# Nanobody substitutions against a Streptomyces helix-turn-helix domain protein

The target is a helix-turn-helix domain protein from Streptomyces.

Target sequence, possibly one domain of the protein: MPGDKYELYGRPVPPHDPNADIMSVQESAFVLKCSVSHLRRWLAQNPKLRAYSGRRLVTNRKVRETYFRMNQSAKKQLQTAA

Starting nanobody, numbered sequentially along the chain: QVQLVETGGGLVQTGGSLRLSCKASGRTSSLLAMGWFRQAPGKERDFVAKILLLLGITTYADSVKGRFTISRDNASNMVYLLMNNLKPEDTAVYYCAALITYNDRPVSPSEVAYWGQGTQVTVSS

Here is the predicted structure of the unmutated complex.
């Protein structure tokens, strides 16, 4: 079952550990350069890839790679930060 | 400004191995990928490998797949190219490259934001 809907919504956040295998959905969205809502919807459409750490929806590295290759939106060139 | 410093080039026999290192310094927060190109005498600068710094996804030129491995250490702003089973045709100046694009496709030189000065790799028969 998904965790608290309010806790799973929100903006992408930088991962606590950028080398971690397991990331929250907000951290996953940050490294994938996608919205949290798009990632949540994609995971709902791919239930065998869904995983939880406690009550929190998470991804592992393989799931993030699968998302990235299937959802070409993360291929957009990003603006250079000042 | 970003500076890239390559180390680890040299002379090696066919079948040997080398590891190249590239340290990024300066205003590195805008970088999204780092990689390697190479230029053999009389040739254009060709893509070798890249790694997406946030995701760790790697892309390789076909000519090096299975022999070369790119890796990163985000804590130290280092990128490495481990080159195994080297062949004379791998002889080239190897350039570290920093990118502001975020995809898993091979890269043309025109897409590179910053270049290193290059390090010579020579593979003898």

All structures and binding outcomes described here are computational predictions, not measurements.

## Step 1: L55->V/N103->Q

The pair L55->V/N103->Q is predicted to diminish binding sharply relative to the starting design, which remains the baseline. Binder L55, in CDR2, lies against the target's hydrophobic V31, L32 and F68, while N103 in CDR3 only grazes F68. Valine shortens the first side chain and glutamine lengthens the second. The variant cannot be placed reliably, and neither substitution can be blamed alone.

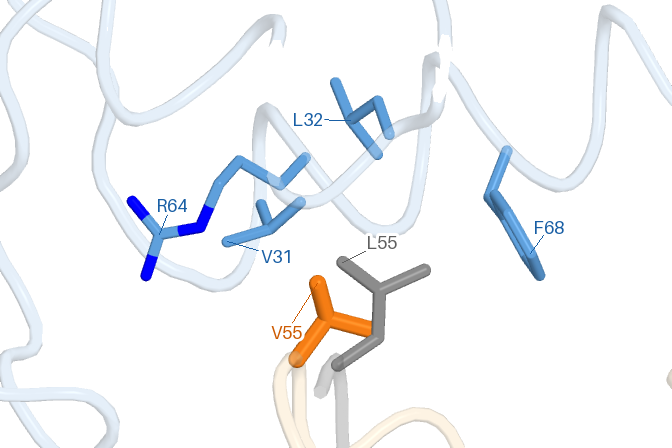
L55->V beside target V31, L32, R64 and F68, with the old side chain gray, the new one orange and target residues blue. Only one of the repeated predictions is pictured each time, with dashes for its possible hydrogen bonds; the text goes by what most predictions agree on, which may be fewer bonds.

## Step 2: S30->G/D104->N

With S30->G/D104->N, the modelled interface deteriorates, and the baseline stands. Binder S30 in CDR1 has no stable contact, but D104 in CDR3 rests on target F68 and forms salt bridges with R69 and K75. Asparagine keeps the shape without the charge, a plausible cause of the loss, although glycine may also loosen CDR1 and the variant's position is uncertain.

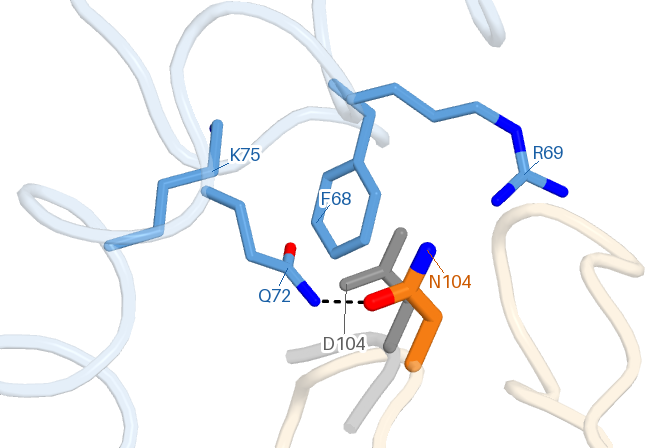
D104->N near target F68, R69, Q72 and K75.

## Step 3: L31->V/L55->V

The combination L31->V/L55->V is predicted to boost binding and becomes the baseline. Binder position 31 in CDR1 makes no lasting contact as either residue. The shorter V55 keeps target V31 but gives up L32 and F68, while binder framework residue R72 gains a hydrogen bond to the backbone of target P18. Valine at 55 is thus tolerated, suggesting that the loss in step 1 involves N103->Q.

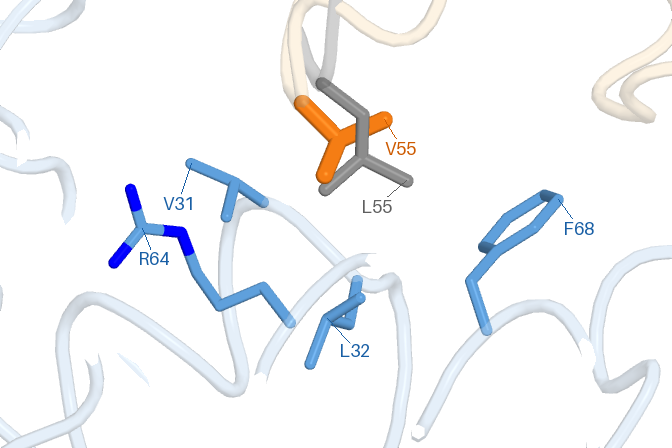
L55->V with target V31, L32, R64 and F68.

## Step 4: L54->P/N103->T

The modelled interface deteriorates under L54->P/N103->T, so the pair is dropped. In CDR2, L54 contacts target F30, V31 and K33; proline instead meets P18 and V31 and accepts a backbone hydrogen bond from R64. The nanobody shifts, bringing its L32, V55 and I57 against target P18, R64 and R69, respectively.

In exchange, binder L52 leaves target F68, V55 leaves target V31, and R72 loses its hydrogen bond. T103 also lacks asparagine's faint contact with F68. These losses may outweigh the gains.

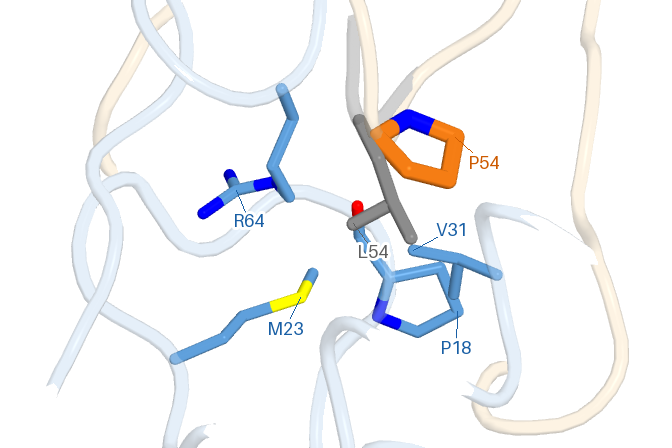
L54->P near target P18, M23, V31 and R64, with the old binder overlaid on the new pose.

## Step 5: L54->P/Y102->M/D104->E

Together, L54->P/Y102->M/D104->E are predicted to boost binding greatly, and all three enter the baseline. P54 again trades target F30 and K33 for P18 and the hydrogen bond to R64, keeping V31. As the pose shifts, binder L32, L53 and V55 gain target P18, N19 and R64, respectively, while V55 releases target V31 and R72 releases P18.

In CDR3, Y102 hydrogen-bonds to the backbone of target V31 and contacts K33, F68 and A74; the flexible, nonpolar methionine keeps only F68. D104 contacts just F68 in the outgoing baseline, whereas the longer glutamate also forms a salt bridge with target R69. Since step 4 also carries proline, its value probably depends on the accompanying CDR3 residues.

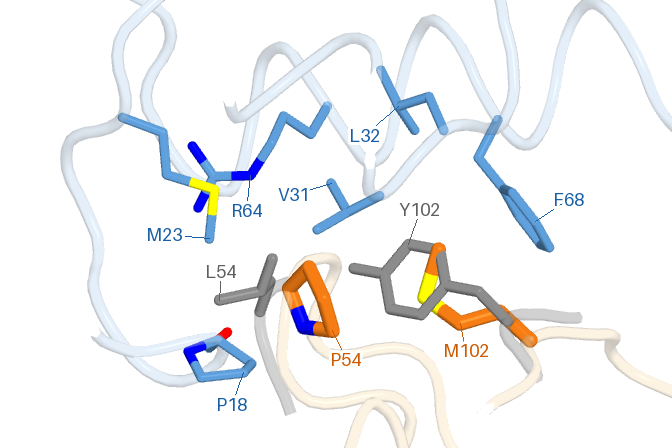
L54->P/Y102->M among target P18, V31, R64 and F68, with the old binder overlaid on the new pose.

## Step 6: L52->M/P54->S

After L52->M/P54->S, the modelled interface deteriorates severely, leaving the baseline unchanged. In CDR2, L52 rests against target F68 and P54 against P18 and V31. Methionine is more flexible than leucine, and serine gives up proline's nonpolar ring and backbone restraint. A looser loop could explain why no dependable binding arrangement emerges.

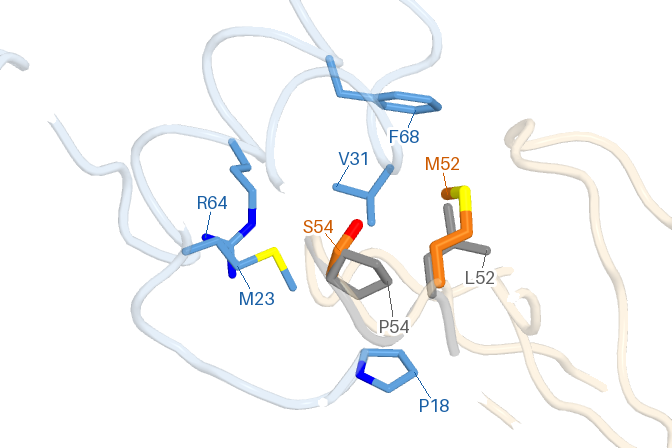
L52->M/P54->S with target P18, V31, R64 and F68.

## Step 7: L32->Y/P54->F/V55->L

A large predicted loss of binding follows L32->Y/P54->F/V55->L, and none is kept. Binder residue 32, in CDR1, leaves target P18 for F30, V31 and K33, hydrogen-bonding to the F30 backbone. F54 adds target F30 but loses the bond to R64, and L55 exchanges R64 and E65 for target L32.

The shifted nanobody gains contacts through N74, I100 and M102, but its L53 and R72 lose target N19, and I57 loses R69. The bulkier side chains appear to favor a poorer pose.

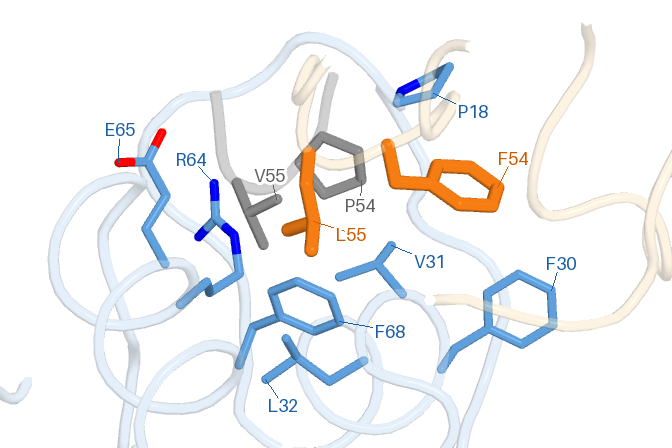
P54->F/V55->L among target P18, F30, V31, L32, R64 and F68.

## Step 8: L52->N/L53->G

Introducing L52->N/L53->G is predicted to diminish binding strongly, so both CDR2 leucines stay. L52 covers target F68, while L53 lies against N19 and hydrogen-bonds through its backbone to R61. Polar asparagine is probably a poor partner for the aromatic ring, and glycine removes a side chain while freeing the backbone. The variant has no well-defined placement.

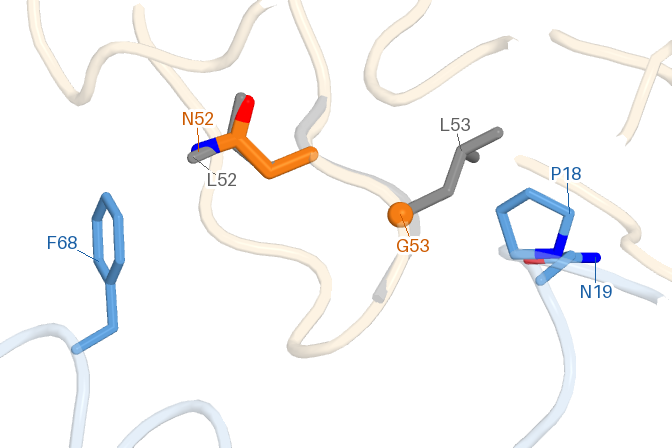
L52->N/L53->G overlaid on the baseline pose, near target P18, N19 and F68.

## Step 9: L32->G/L52->R

With L32->G/L52->R, the modelled interface deteriorates markedly, and the baseline holds. Glycine removes the binder side chain that meets target P18, and arginine puts a charge where leucine meets F68. Disturbing both nonpolar contacts may be why the nanobody finds no convincing position.

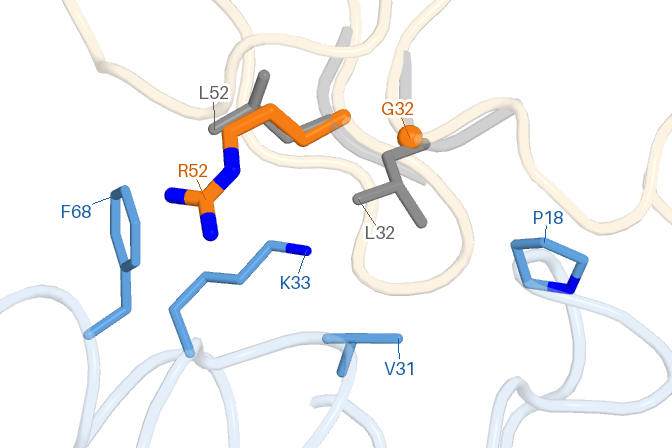
L32->G/L52->R overlaid on the baseline pose, with target P18, V31, K33 and F68.

## Step 10: L53->D/P54->K

Predicted binding diminishes steeply with L53->D/P54->K, which is discarded. Charged groups replace the nonpolar binder side chains lying on target N19, P18 and V31, and lysine may be repelled by nearby R61 and R64. Without a trustworthy pose, this remains an inference.

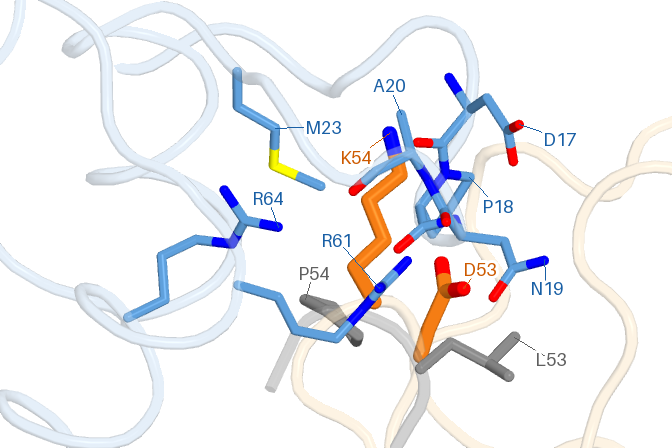
L53->D/P54->K overlaid on the baseline pose, near target P18, N19, R61 and R64.

## Step 11: L53->N/P54->E

The substitutions L53->N/P54->E are predicted to diminish binding greatly and are not retained. Asparagine could in principle pair with target N19, and glutamate with R64, yet no reliable complex results. With step 10, this suggests that nonpolar fit and backbone geometry matter more here than either charge.

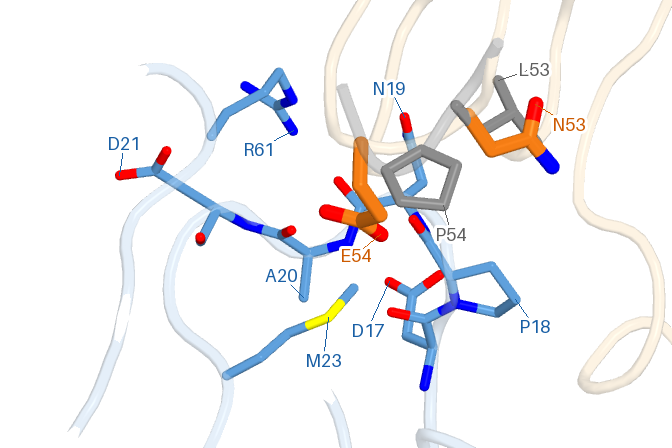
L53->N/P54->E overlaid on the baseline pose, near target P18, N19, M23 and R61.

## Step 12: P54->L/V55->L/E104->D

Under P54->L/V55->L/E104->D, which restores three starting residues, the modelled interface deteriorates sharply; the baseline is kept. L54 holds target V31 but loses P18 and R64, while L55 moves from R64 and E65 to target V31 and L32. Binder L32, L53 and I57 lose P18, N19 and R69, respectively, as the pose shifts. D104 preserves the R69 salt bridge and adds a hydrogen bond to target Q72, making CDR2 the likelier source of the loss.

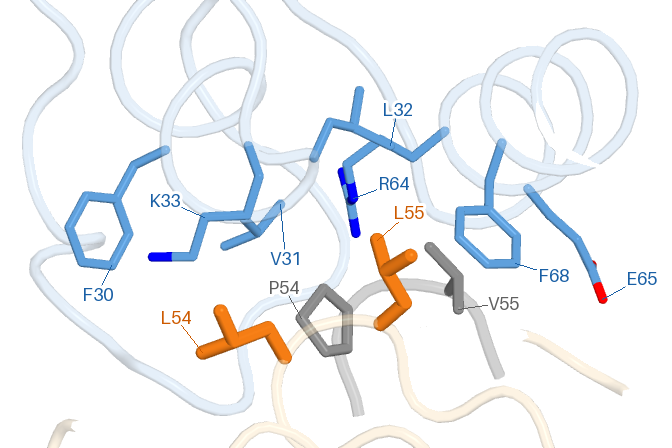
P54->L/V55->L among target V31, L32, R64, E65 and F68.

## Step 13: L52->V/L53->F/I57->L

The set L52->V/L53->F/I57->L is predicted to diminish binding severely and is not carried forward. F53 preserves leucine's contacts with target N19 and R61, but the shorter V52 no longer reaches F68. Also in CDR2, I57 spans target E65, F68 and R69, whereas the differently branched leucine keeps only F68. Binder P54 loses P18 too, so hydrophobicity seems insufficient without the matching shape.

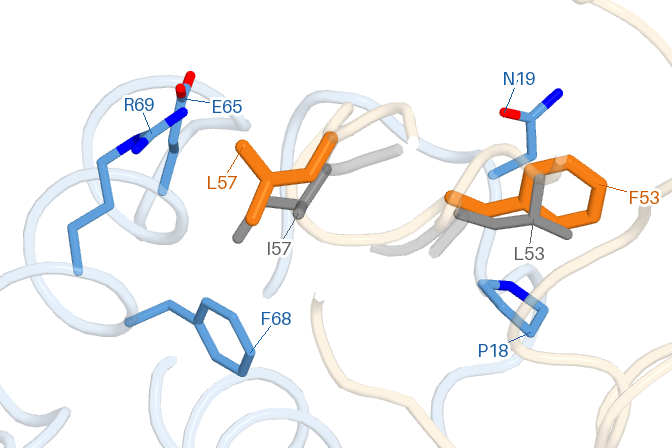
L53->F/I57->L with target P18, N19, E65, F68 and R69.

## Step 14: L53->I/P54->I

The modelled interface deteriorates greatly with L53->I/P54->I, and the baseline persists. Both binder positions stay nonpolar, but adjacent beta-branched residues may distort the backbone that bonds to target R61 and R64. The variant's placement is too uncertain to confirm this.

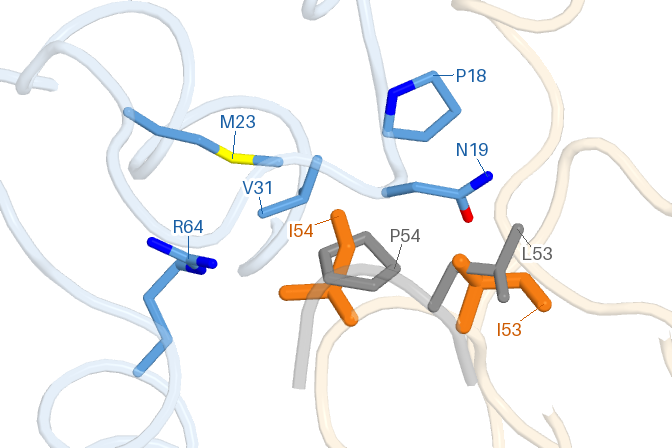
L53->I/P54->I beside target P18, N19, V31 and R64.

## Step 15: L52->R/V55->I

Combining L52->R/V55->I is predicted to diminish binding markedly, so neither is adopted. Arginine again replaces a nonpolar partner of target F68, on a helix already bearing several positive charges. Isoleucine may crowd the space V55 occupies against R64, E65 and F68. No clear pose emerges to separate these effects.

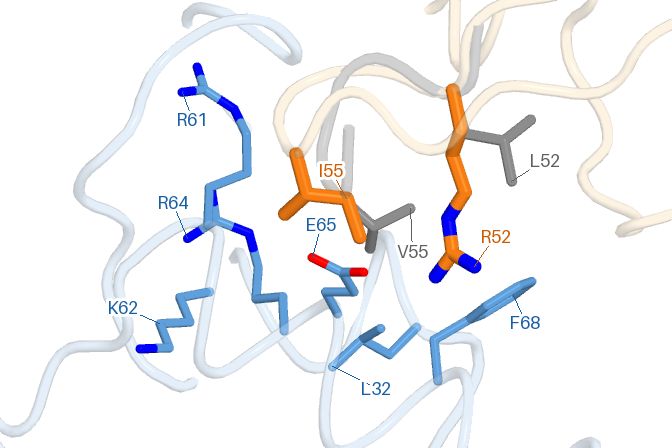
L52->R/V55->I overlaid on the baseline pose, near target R61, R64, E65 and F68.

## Step 16: L32->V/P54->Q/V55->Q

With L32->V/P54->Q/V55->Q, predicted binding falls far below the baseline, which is retained. Valine may not reach target P18 as binder L32 does, and long, polar glutamines replace the compact residues beside target V31, R64 and F68. Lost packing could account for the absence of a settled pose.

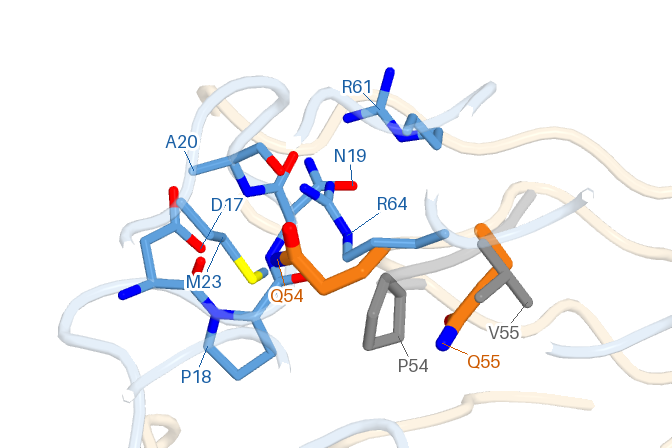
P54->Q/V55->Q overlaid on the baseline pose, near target P18, N19, R61 and R64.

## Step 17: S29->A/P54->I/I57->A

Following S29->A/P54->I/I57->A, the modelled interface deteriorates severely, and the baseline stays. S29 in CDR1 only brushes target P15, H16 and P18. Losing the proline ring and truncating I57, which spans target E65, F68 and R69, are therefore likelier causes, although the variant cannot be positioned with confidence.

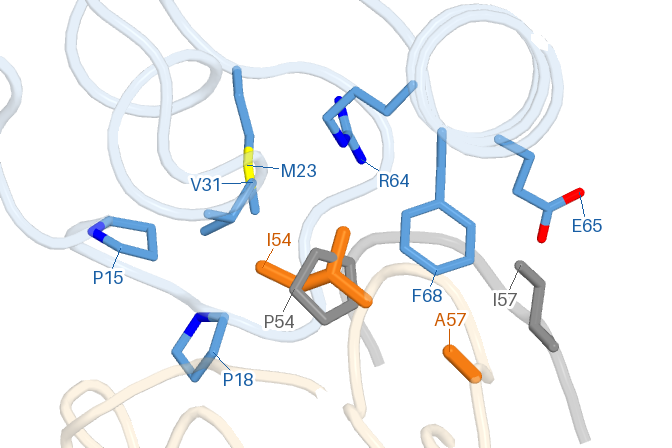
P54->I/I57->A with target P18, V31, R64, E65 and F68.

## The design carrying L31->V/L54->P/L55->V/Y102->M/D104->E

The best design comes from step 5 and includes the substitutions of step 3. It is predicted to bind far better than the starting nanobody, with moderate confidence in its interface.

Final sequence: QVQLVETGGGLVQTGGSLRLSCKASGRTSSVLAMGWFRQAPGKERDFVAKILLPVGITTYADSVKGRFTISRDNASNMVYLLMNNLKPEDTAVYYCAALITMNERPVSPSEVAYWGQGTQVTVSS

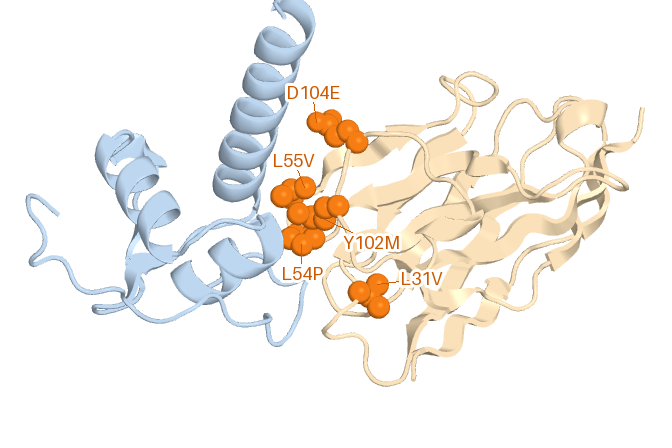
The whole final complex, with the target pale blue, the binder pale orange and side chains differing from the start as orange spheres.

## What the predictions favor

The predictions favor a binder that bridges the target's P18 and N19 loop and its helical face from R61 to R69. CDR2 carries most of this interface: leucine at 52 for target F68, leucine at 53 for N19, proline at 54 for P18 and V31, and compact, branched V55 and I57 along the helix. The backbone at 53 and 54 bonds to target R61 and R64.

Around this core, binder L32 covers target P18, and framework R72 and D73 hydrogen-bond to N19. In CDR3, the favored pairing is methionine at 102 against F68 and an acidic residue at 104 reaching R69.

Because no substitution is tested alone, these preferences are inferences. The predictions argue against charged or polar residues at binder positions 52 to 55, replacing P54 or enlarging V55 once this pose is established, and shortening L32, L52 or I57. Even conservative nonpolar exchanges in CDR2 accompany large predicted losses, so the target appears to select for shape as well as hydrophobicity.